A nanobody against a putative bacterial DNA-binding protein

An aspartate in a loop just beyond a helix was the most distinctive residue of this site on a putative bacterial DNA-binding protein, with both CDR1 and CDR3 of the starting nanobody converging on it. All structures here were computed, and every verdict on binding is a prediction from a modelled interface, not a measurement.

Target sequence: MAAATEKKFAQRLRELRRQKGLSQSELGKLAELHYTHIGRFERGTSRPGSDTLKRLADVLDVTSDYLLEGAETDAAKARFEDRELLRQFQAVEQLPEEDKEVIKKLLDAFLTKKQLQALAR

Starting nanobody: QVQLQESGGGSVQAGGSLRLSCVASGSISGIYRMDWYRQAPGKQRELVAGIFSKGRTGYGDFVKGRFTISRDNAKNTVYLQMDSLKPEDTAVYYCAASQRTGGYFGLRYWGHGTQVTVSS

Backbone model:
Amino acid sequence: MAAATEKKFAQRLRELRRQKGLSQSELGKLAELHYTHIGRFERGTSRPGSDTLKRLADVLDVTSDYLLEGAETDAAKARFEDRELLRQFQAVEQLPEEDKEVIKKLLDAFLTKKQLQALAR
Amino acid sequence: QVQLQESGGGSVQAGGSLRLSCVASGSISGIYRMDWYRQAPGKQRELVAGIFSKGRTGYGDFVKGRFTISRDNAKNTVYLQMDSLKPEDTAVYYCAASQRTGGYFGLRYWGHGTQVTVSS
Repeated sequence: MAAATEKKFAQRLRELRRQKGLSQSELGKLAELHYTHIGRFERGTSRPGSDTLKRLADVLDVTSDYLLEGAETDAAKARFEDRELLRQFQAVEQLPEEDKEVIKKLLDAFLTKKQLQALAR
Repeated sequence: QVQLQESGGGSVQAGGSLRLSCVASGSISGIYRMDWYRQAPGKQRELVAGIFSKGRTGYGDFVKGRFTISRDNAKNTVYLQMDSLKPEDTAVYYCAASQRTGGYFGLRYWGHGTQVTVSS
């Protein structure tokens, strides 16, 4: 039970750290931890306490709950193999509504064009 | 909804100093961390420094005491004091901010970057 949870936590921790472009040393510095603790967490041989978990989550821009247990949106995130595209969509969501509508129209026009090109073979 | 505007970049001789500034504006409630990253041509973006709203700081491995991050909460501004600059510090420096959303994931915002060029 706990061992399977630690494996998923360890994999999620490593993936999030790499996505942020952080070394284990850099994550440790930001989280006020010696880097050898990060190594143990990512190998699944040790588990952070609650305060340590909060500090790691803050560095990785997630909640403690997500970092520890994951969420239903893990499957959607895993389907986006292009990290740059995912980052761009996340940024678009924060734009004013009128700007988002322009982007939606551009995206729709491009995708419709591609569908029409596929049909005209 | 959060805009970040960097300033203070430029050209200096090796051994010189620069001070970068980043002003956050817009819907800034919930920002809990601001960072500096840098990217040189052909390289991956790397951490320079980060500062949390509680005052905790951290630095990239290469910094080795040469840079200092600080903030002025009244001006919603974060600074990067860069001393003992080297040619390998030449890069575009980006300000970033992380904001809580009430959901599982915080949001990450980036500025447009400011060029720092250090000549030998």

Numbering runs sequentially along each chain, not by an antibody scheme. The aspartate, target Asp61, formed a salt bridge with binder Arg33 and hydrogen bonds with binder Tyr32, Ser98 and the Gly106 backbone. Binder Phe52 lay against target Asp58 and Val59 in the preceding helix, while binder Tyr104 and Phe105 met target Tyr66. The nanobody framework reached another helix, where its Leu47 rested on target Glu26 and Leu30. Each round modified the best sequence so far, the working design.

Round 1, Gly50→Tyr + Leu107→Val + Tyr109→Arg, came out far behind in the prediction. Binder Gly50 in CDR2 had only grazed target Leu30, and the two CDR3 residues had no lasting contacts. The variant could not be placed reliably, so crowding by the new ring is only a plausible explanation.

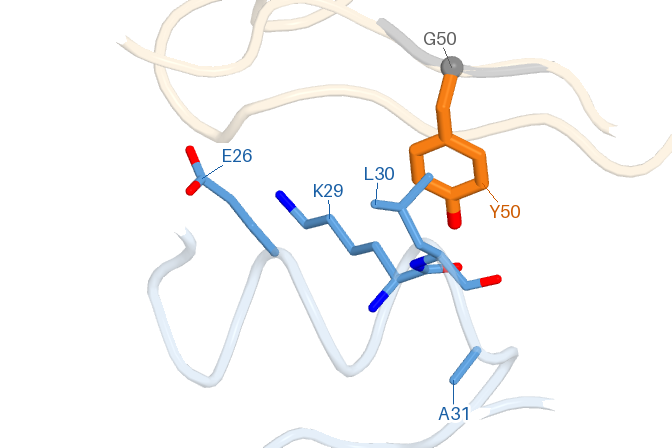
Gly50→Tyr overlaid on the earlier pose, with the old residue gray, the new one orange, and target Glu26, Lys29 and Leu30 blue. Dashes in these pictures mark polar contacts in a single prediction; the text follows the consensus of the predictions, so the two can differ.

In round 2, Gly58→Trp + Tyr104→Trp was expected to reduce affinity sharply. Binder Gly58 in CDR2 had also brushed target Leu30, while Tyr104 in CDR3 had made a backbone hydrogen bond with target Thr63. No dependable pose emerged, and either bulky indole may have been hard to accommodate.

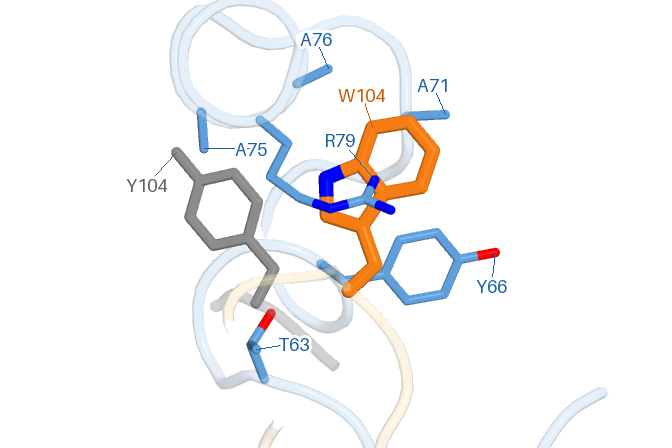
Tyr104→Trp beside target Thr63, Tyr66 and Ala71.

Gly58→Ser + Ser98→Pro, in round 3, was less likely to bind, by the model. In a different pose, the new serine touched target Leu30 and hydrogen-bonded to its backbone. Proline in CDR3, however, lost the bond Ser98 had made to target Asp61, which may have outweighed that gain.

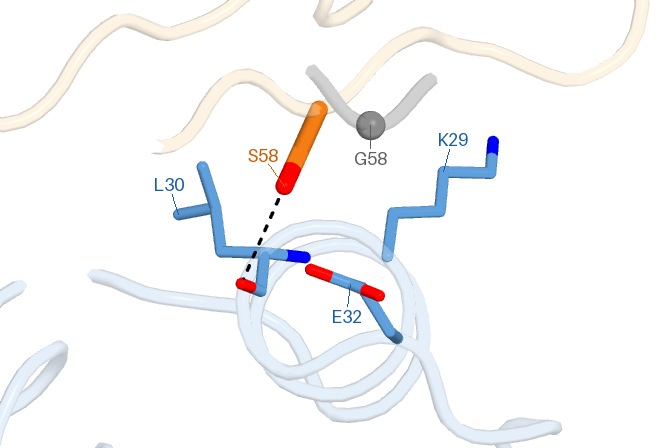
Gly58→Ser with target Lys29, Leu30 and Glu32.

Round 4 tried Arg33→Tyr + Phe52→Asn and fell far behind in the prediction. The pair removed both the CDR1 charge facing target Asp61 and the CDR2 ring covering target Asp58 and Val59. Without a trustworthy pose, the two losses could not be separated.

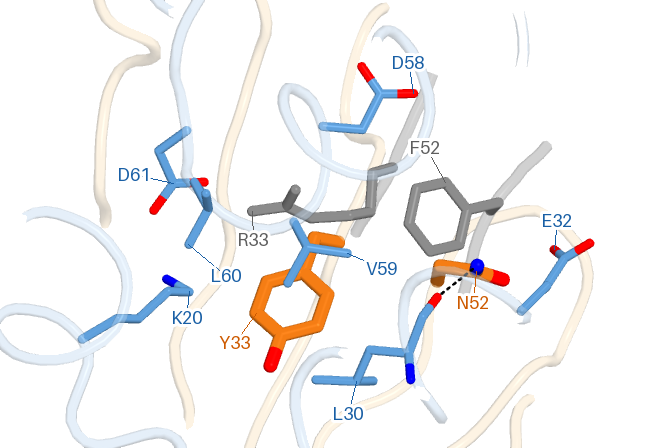
Arg33→Tyr + Phe52→Asn near target Leu30, Asp58, Val59 and Asp61.

With Arg33→Phe + Gly103→Tyr, round 5 was expected to reduce affinity. Phenylalanine could not reproduce the arginine's polar bonds, and tyrosine added bulk where CDR3 had skimmed target Thr63. The placement was uncertain, leaving either change a possible cause.

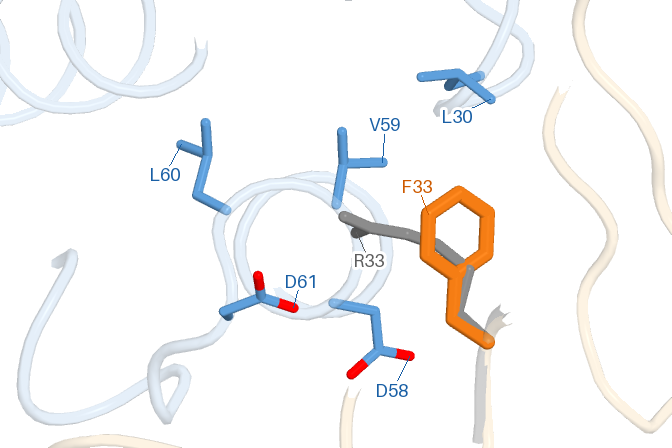
Arg33→Phe overlaid on the earlier pose, near target Leu30, Val59 and Asp61.

Round 6, Tyr32→Trp + Ser98→Arg, made binding much less likely, by the model. Both original residues had hydrogen-bonded to target Asp61. Arginine might seem a natural partner for an aspartate, but no convincing complex formed, perhaps because the larger side chains did not fit around it.

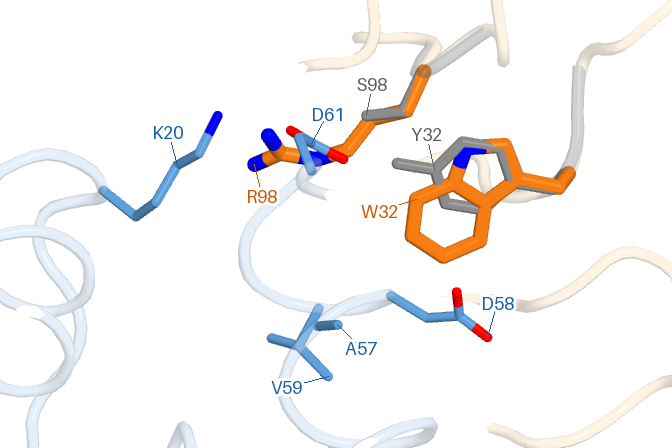
Tyr32→Trp + Ser98→Arg overlaid on the earlier pose, by target Asp58 and Asp61.

Round 7, Ser53→Thr + Tyr104→Pro, came out ahead in the prediction and became the working design. The pose shifted, and proline kept the backbone bond to target Thr63 and the packing on Tyr66 while giving up target Ala71. Its ring restricts the backbone and may have steadied CDR3 in a suitable shape. Position 53 in CDR2 had no stable contact before or after, though an indirect contribution remains possible.

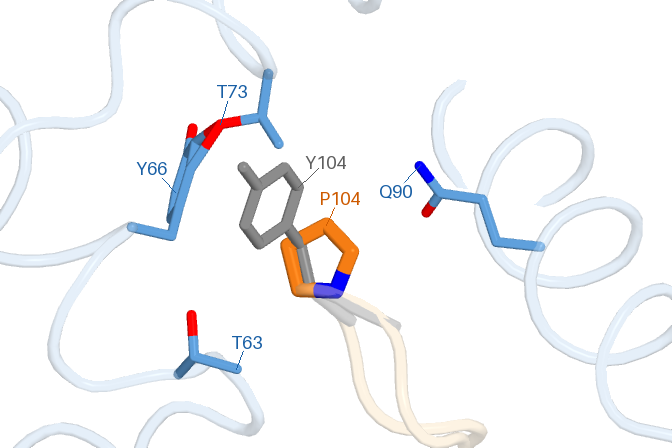
Tyr104→Pro by target Thr63 and Tyr66, with the old binder overlaid on the new pose.

In round 8, Tyr32→Thr + Thr101→Val was expected to reduce affinity. The pose moved, and the short threonine in CDR1 made neither the tyrosine's contact with target Asp58 nor its hydrogen bond to Asp61. Binder position 101 stayed out of the interface, so lost reach at 32 is the likelier cause.

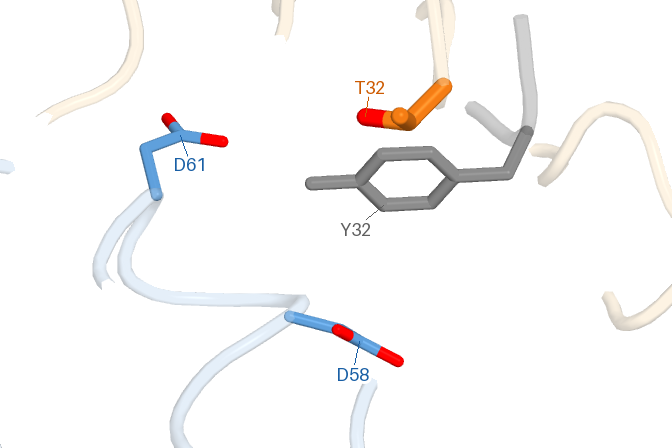
Tyr32→Thr with target Asp58 and Asp61.

Gly58→Trp + Tyr59→Ile left round 9 far behind in the prediction. These CDR2 neighbours had lightly touched the target helix bearing Glu26, Lys29 and Leu30. As with the earlier tryptophan here, no reliable pose was found, suggesting that light contact need not mean spare room.

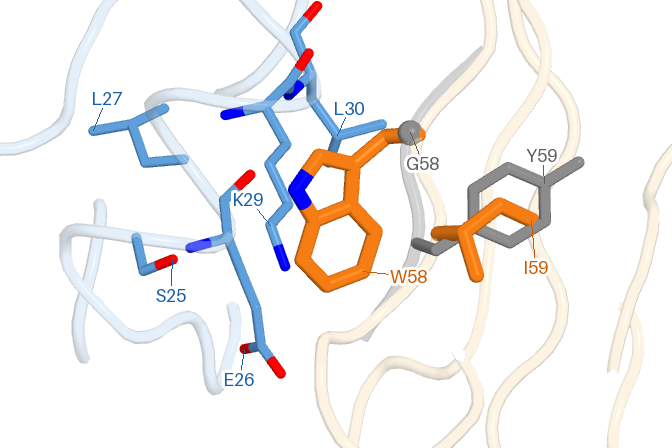
Gly58→Trp + Tyr59→Ile overlaid on the earlier pose, against target Glu26, Lys29 and Leu30.

Round 10 paired Gly50→Phe + Thr101→Trp, and the model made binding far less likely. An aromatic ring again replaced the glycine next to target Leu30, and again the complex was poorly defined. Binder Thr101 had no regular partner, which points tentatively to position 50.

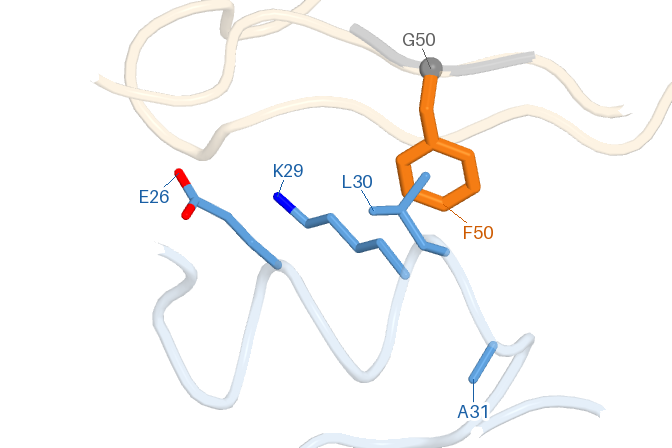
Gly50→Phe overlaid on the earlier pose, by target Glu26, Lys29 and Leu30.

For round 11, Gly50→Lys + Arg56→Val + Gly102→Ser was expected to reduce affinity greatly. Binder Arg56 in CDR2 had hydrogen-bonded to the target Leu30 backbone and lain against target Glu32 and Arg55, whereas Gly102 in CDR3 had been free. Valine lacks that reach and polarity, and lysine may have crowded position 50, but no firm pose showed which mattered.

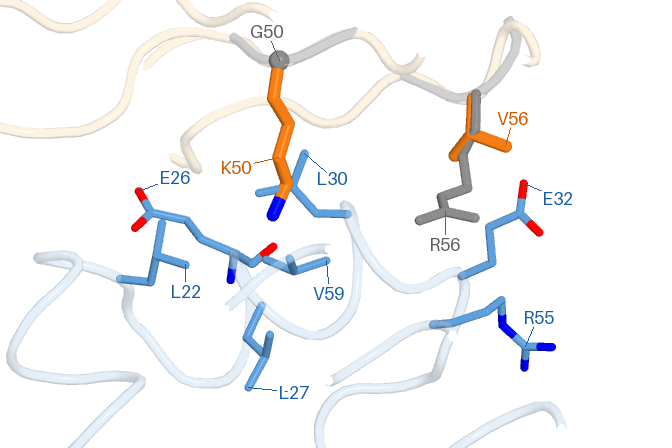
Gly50→Lys + Arg56→Val overlaid on the earlier pose, near target Leu30, Glu32 and Arg55.

Round 12, Tyr32→Phe + Gly58→Glu + Leu107→Phe, finished far behind in the prediction. It removed the tyrosine hydroxyl facing target Asp61, put a carboxylate near target Lys29 and Leu30, and enlarged a noncontacting CDR3 residue. The pose was unresolved, and any attraction to the lysine apparently did not compensate.

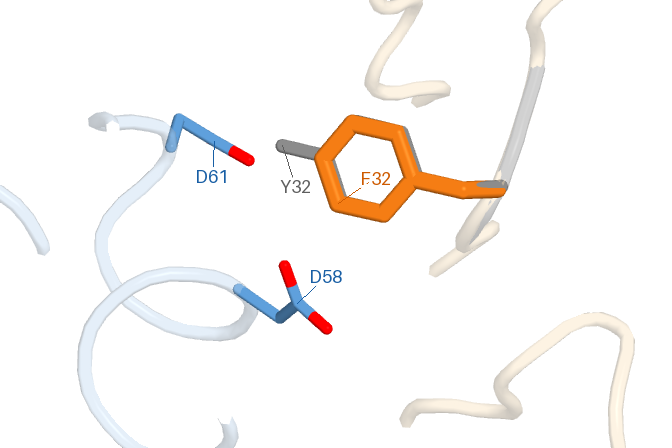
Tyr32→Phe overlaid on the earlier pose, with target Asp58 and Asp61.

In round 13, Phe52→Tyr + Phe105→Tyr was much less likely to bind, by the model. The first ring had covered target Asp58 and Val59, the second target Val62 and Tyr66. Just two added hydroxyls left no credible pose, possibly because burying a polar group without a partner is costly.

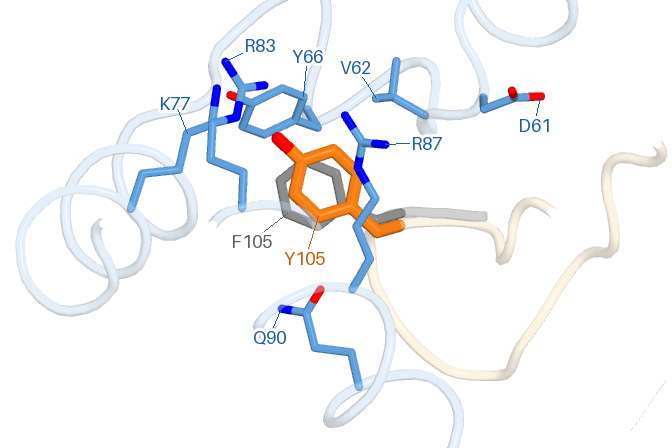
Phe105→Tyr overlaid on the earlier pose, beside target Val62 and Tyr66.

Phe52→Ala + Gly106→Val, in round 14, was expected to reduce affinity steeply. Alanine stripped away the ring over target Val59, and valine put a branched side chain where the CDR3 backbone had bonded to target Asp61. With the docking uncertain, either could have been responsible.

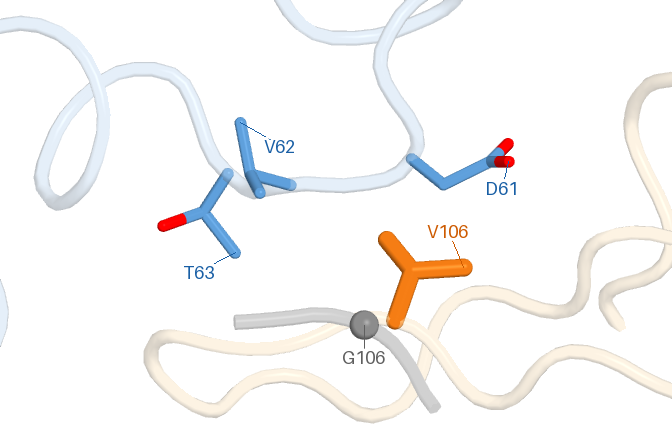
Gly106→Val near target Asp61, Val62 and Thr63.

Round 15 brought Gly50→Ser + Arg108→Ala and came out behind in the prediction. Serine still only grazed target Leu30, alanine removed a CDR3 positive charge near target Lys20, and binder Arg56 gained a salt bridge to target Glu32. These contacts look harmless or helpful and do not explain the result.

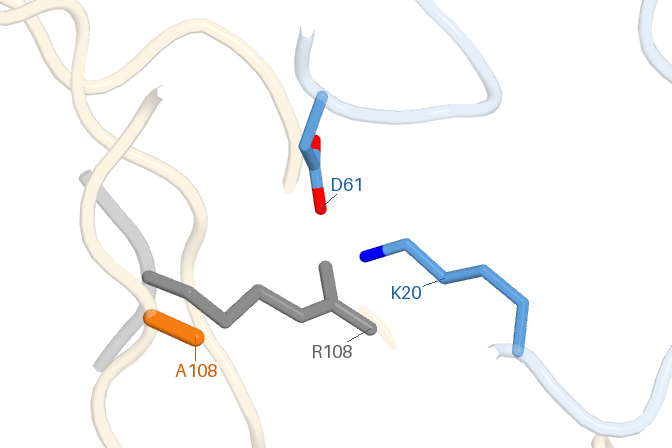
Arg108→Ala with target Lys20 and Asp61.

In round 16, Thr57→Ser + Gly106→Ala was expected to enhance affinity, and both changes were kept. Alanine preserved the backbone bond to target Asp61 and added packing against it, while binder Arg108 gained a salt bridge to the same aspartate. Position 57 in CDR2 still just brushed target Lys29. A methyl at binder position 106 may fill a space too small for valine, though neither was tested alone.

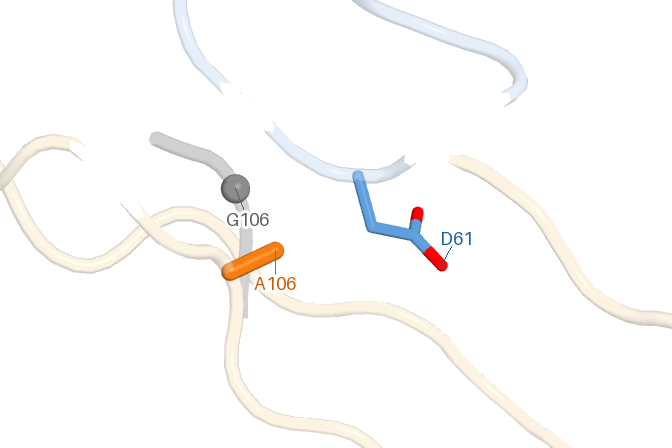
Gly106→Ala beside target Asp61.

Round 17, Arg33→Tyr + Gly102→Ser + Leu107→Lys, was more likely to bind, by the model, and became the working design. Binder Arg33 had engaged target Val59 and Asp61 but sat near the like charge of target Lys20. In a shifted pose, Tyr33 lay on target Leu30 instead. Framework Arg45 gained a hydrogen bond to the target Gln19 backbone, binder Arg108 lost its salt bridge, and neither new CDR3 residue made lasting contact. New packing and less repulsion may have repaid the lost bridges. The same tyrosine had appeared in round 4, so that setback may have reflected the loss of binder Phe52 or the different background.

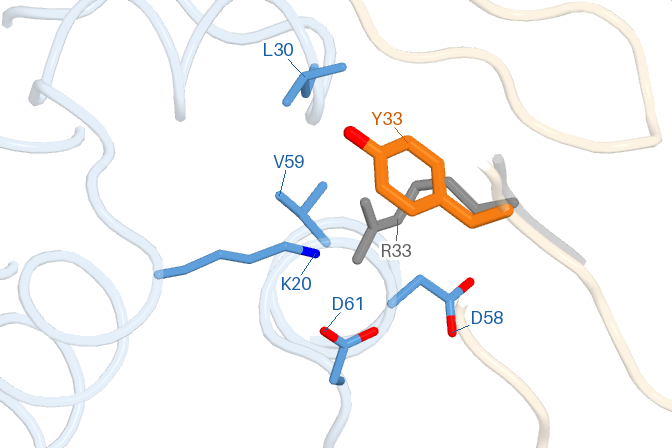
Arg33→Tyr among target Lys20, Leu30, Val59 and Asp61.

That design was the best overall, far ahead of the start in the prediction and with a confidently modelled interface. It carried Arg33→Tyr + Ser53→Thr + Thr57→Ser + Gly102→Ser + Tyr104→Pro + Gly106→Ala + Leu107→Lys.

Final nanobody: QVQLQESGGGSVQAGGSLRLSCVASGSISGIYYMDWYRQAPGKQRELVAGIFTKGRSGYGDFVKGRFTISRDNAKNTVYLQMDSLKPEDTAVYYCAASQRTSGPFAKRYWGHGTQVTVSS

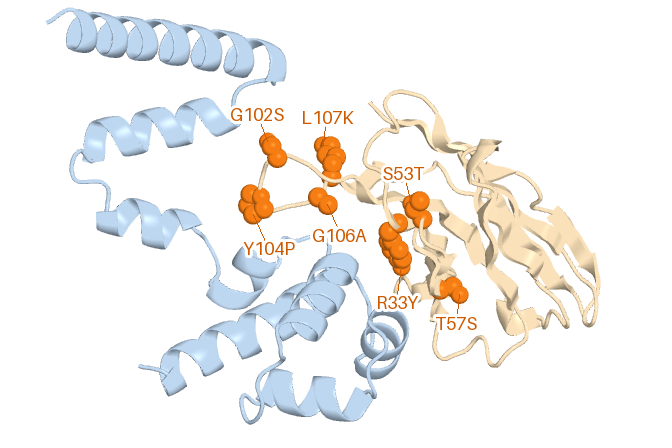
The whole final complex, with the target pale blue, the binder pale orange and side chains that differ from the start as orange spheres.

Because changes always came in groups, preferences at single positions remain inferences. The predictions favored a binder that surrounds target Asp61 with hydrogen bonds from Tyr32, Ser98 and the backbone of a small residue at 106, preferably alanine. They favored phenylalanine at binder positions 52 and 105, over target Val59 and Val62 respectively, and proline at 104 against target Tyr66. Binder position 33 could use arginine toward target Asp61 or, in the final background, tyrosine on target Leu30.

Binder Arg56 against target Glu32 and binder Arg100 paired with target Asp58 supported that core. So did framework residues that were never varied: Tyr37, Leu47 and the nanobody's own Asp61, which bonded to target Ser23, Ser25 and Lys29. The predictions went against designs that replaced binder Gly50 or Gly58, especially with something bulky, disturbed Tyr32 or Ser98, or traded the interface phenylalanines for smaller or more polar side chains.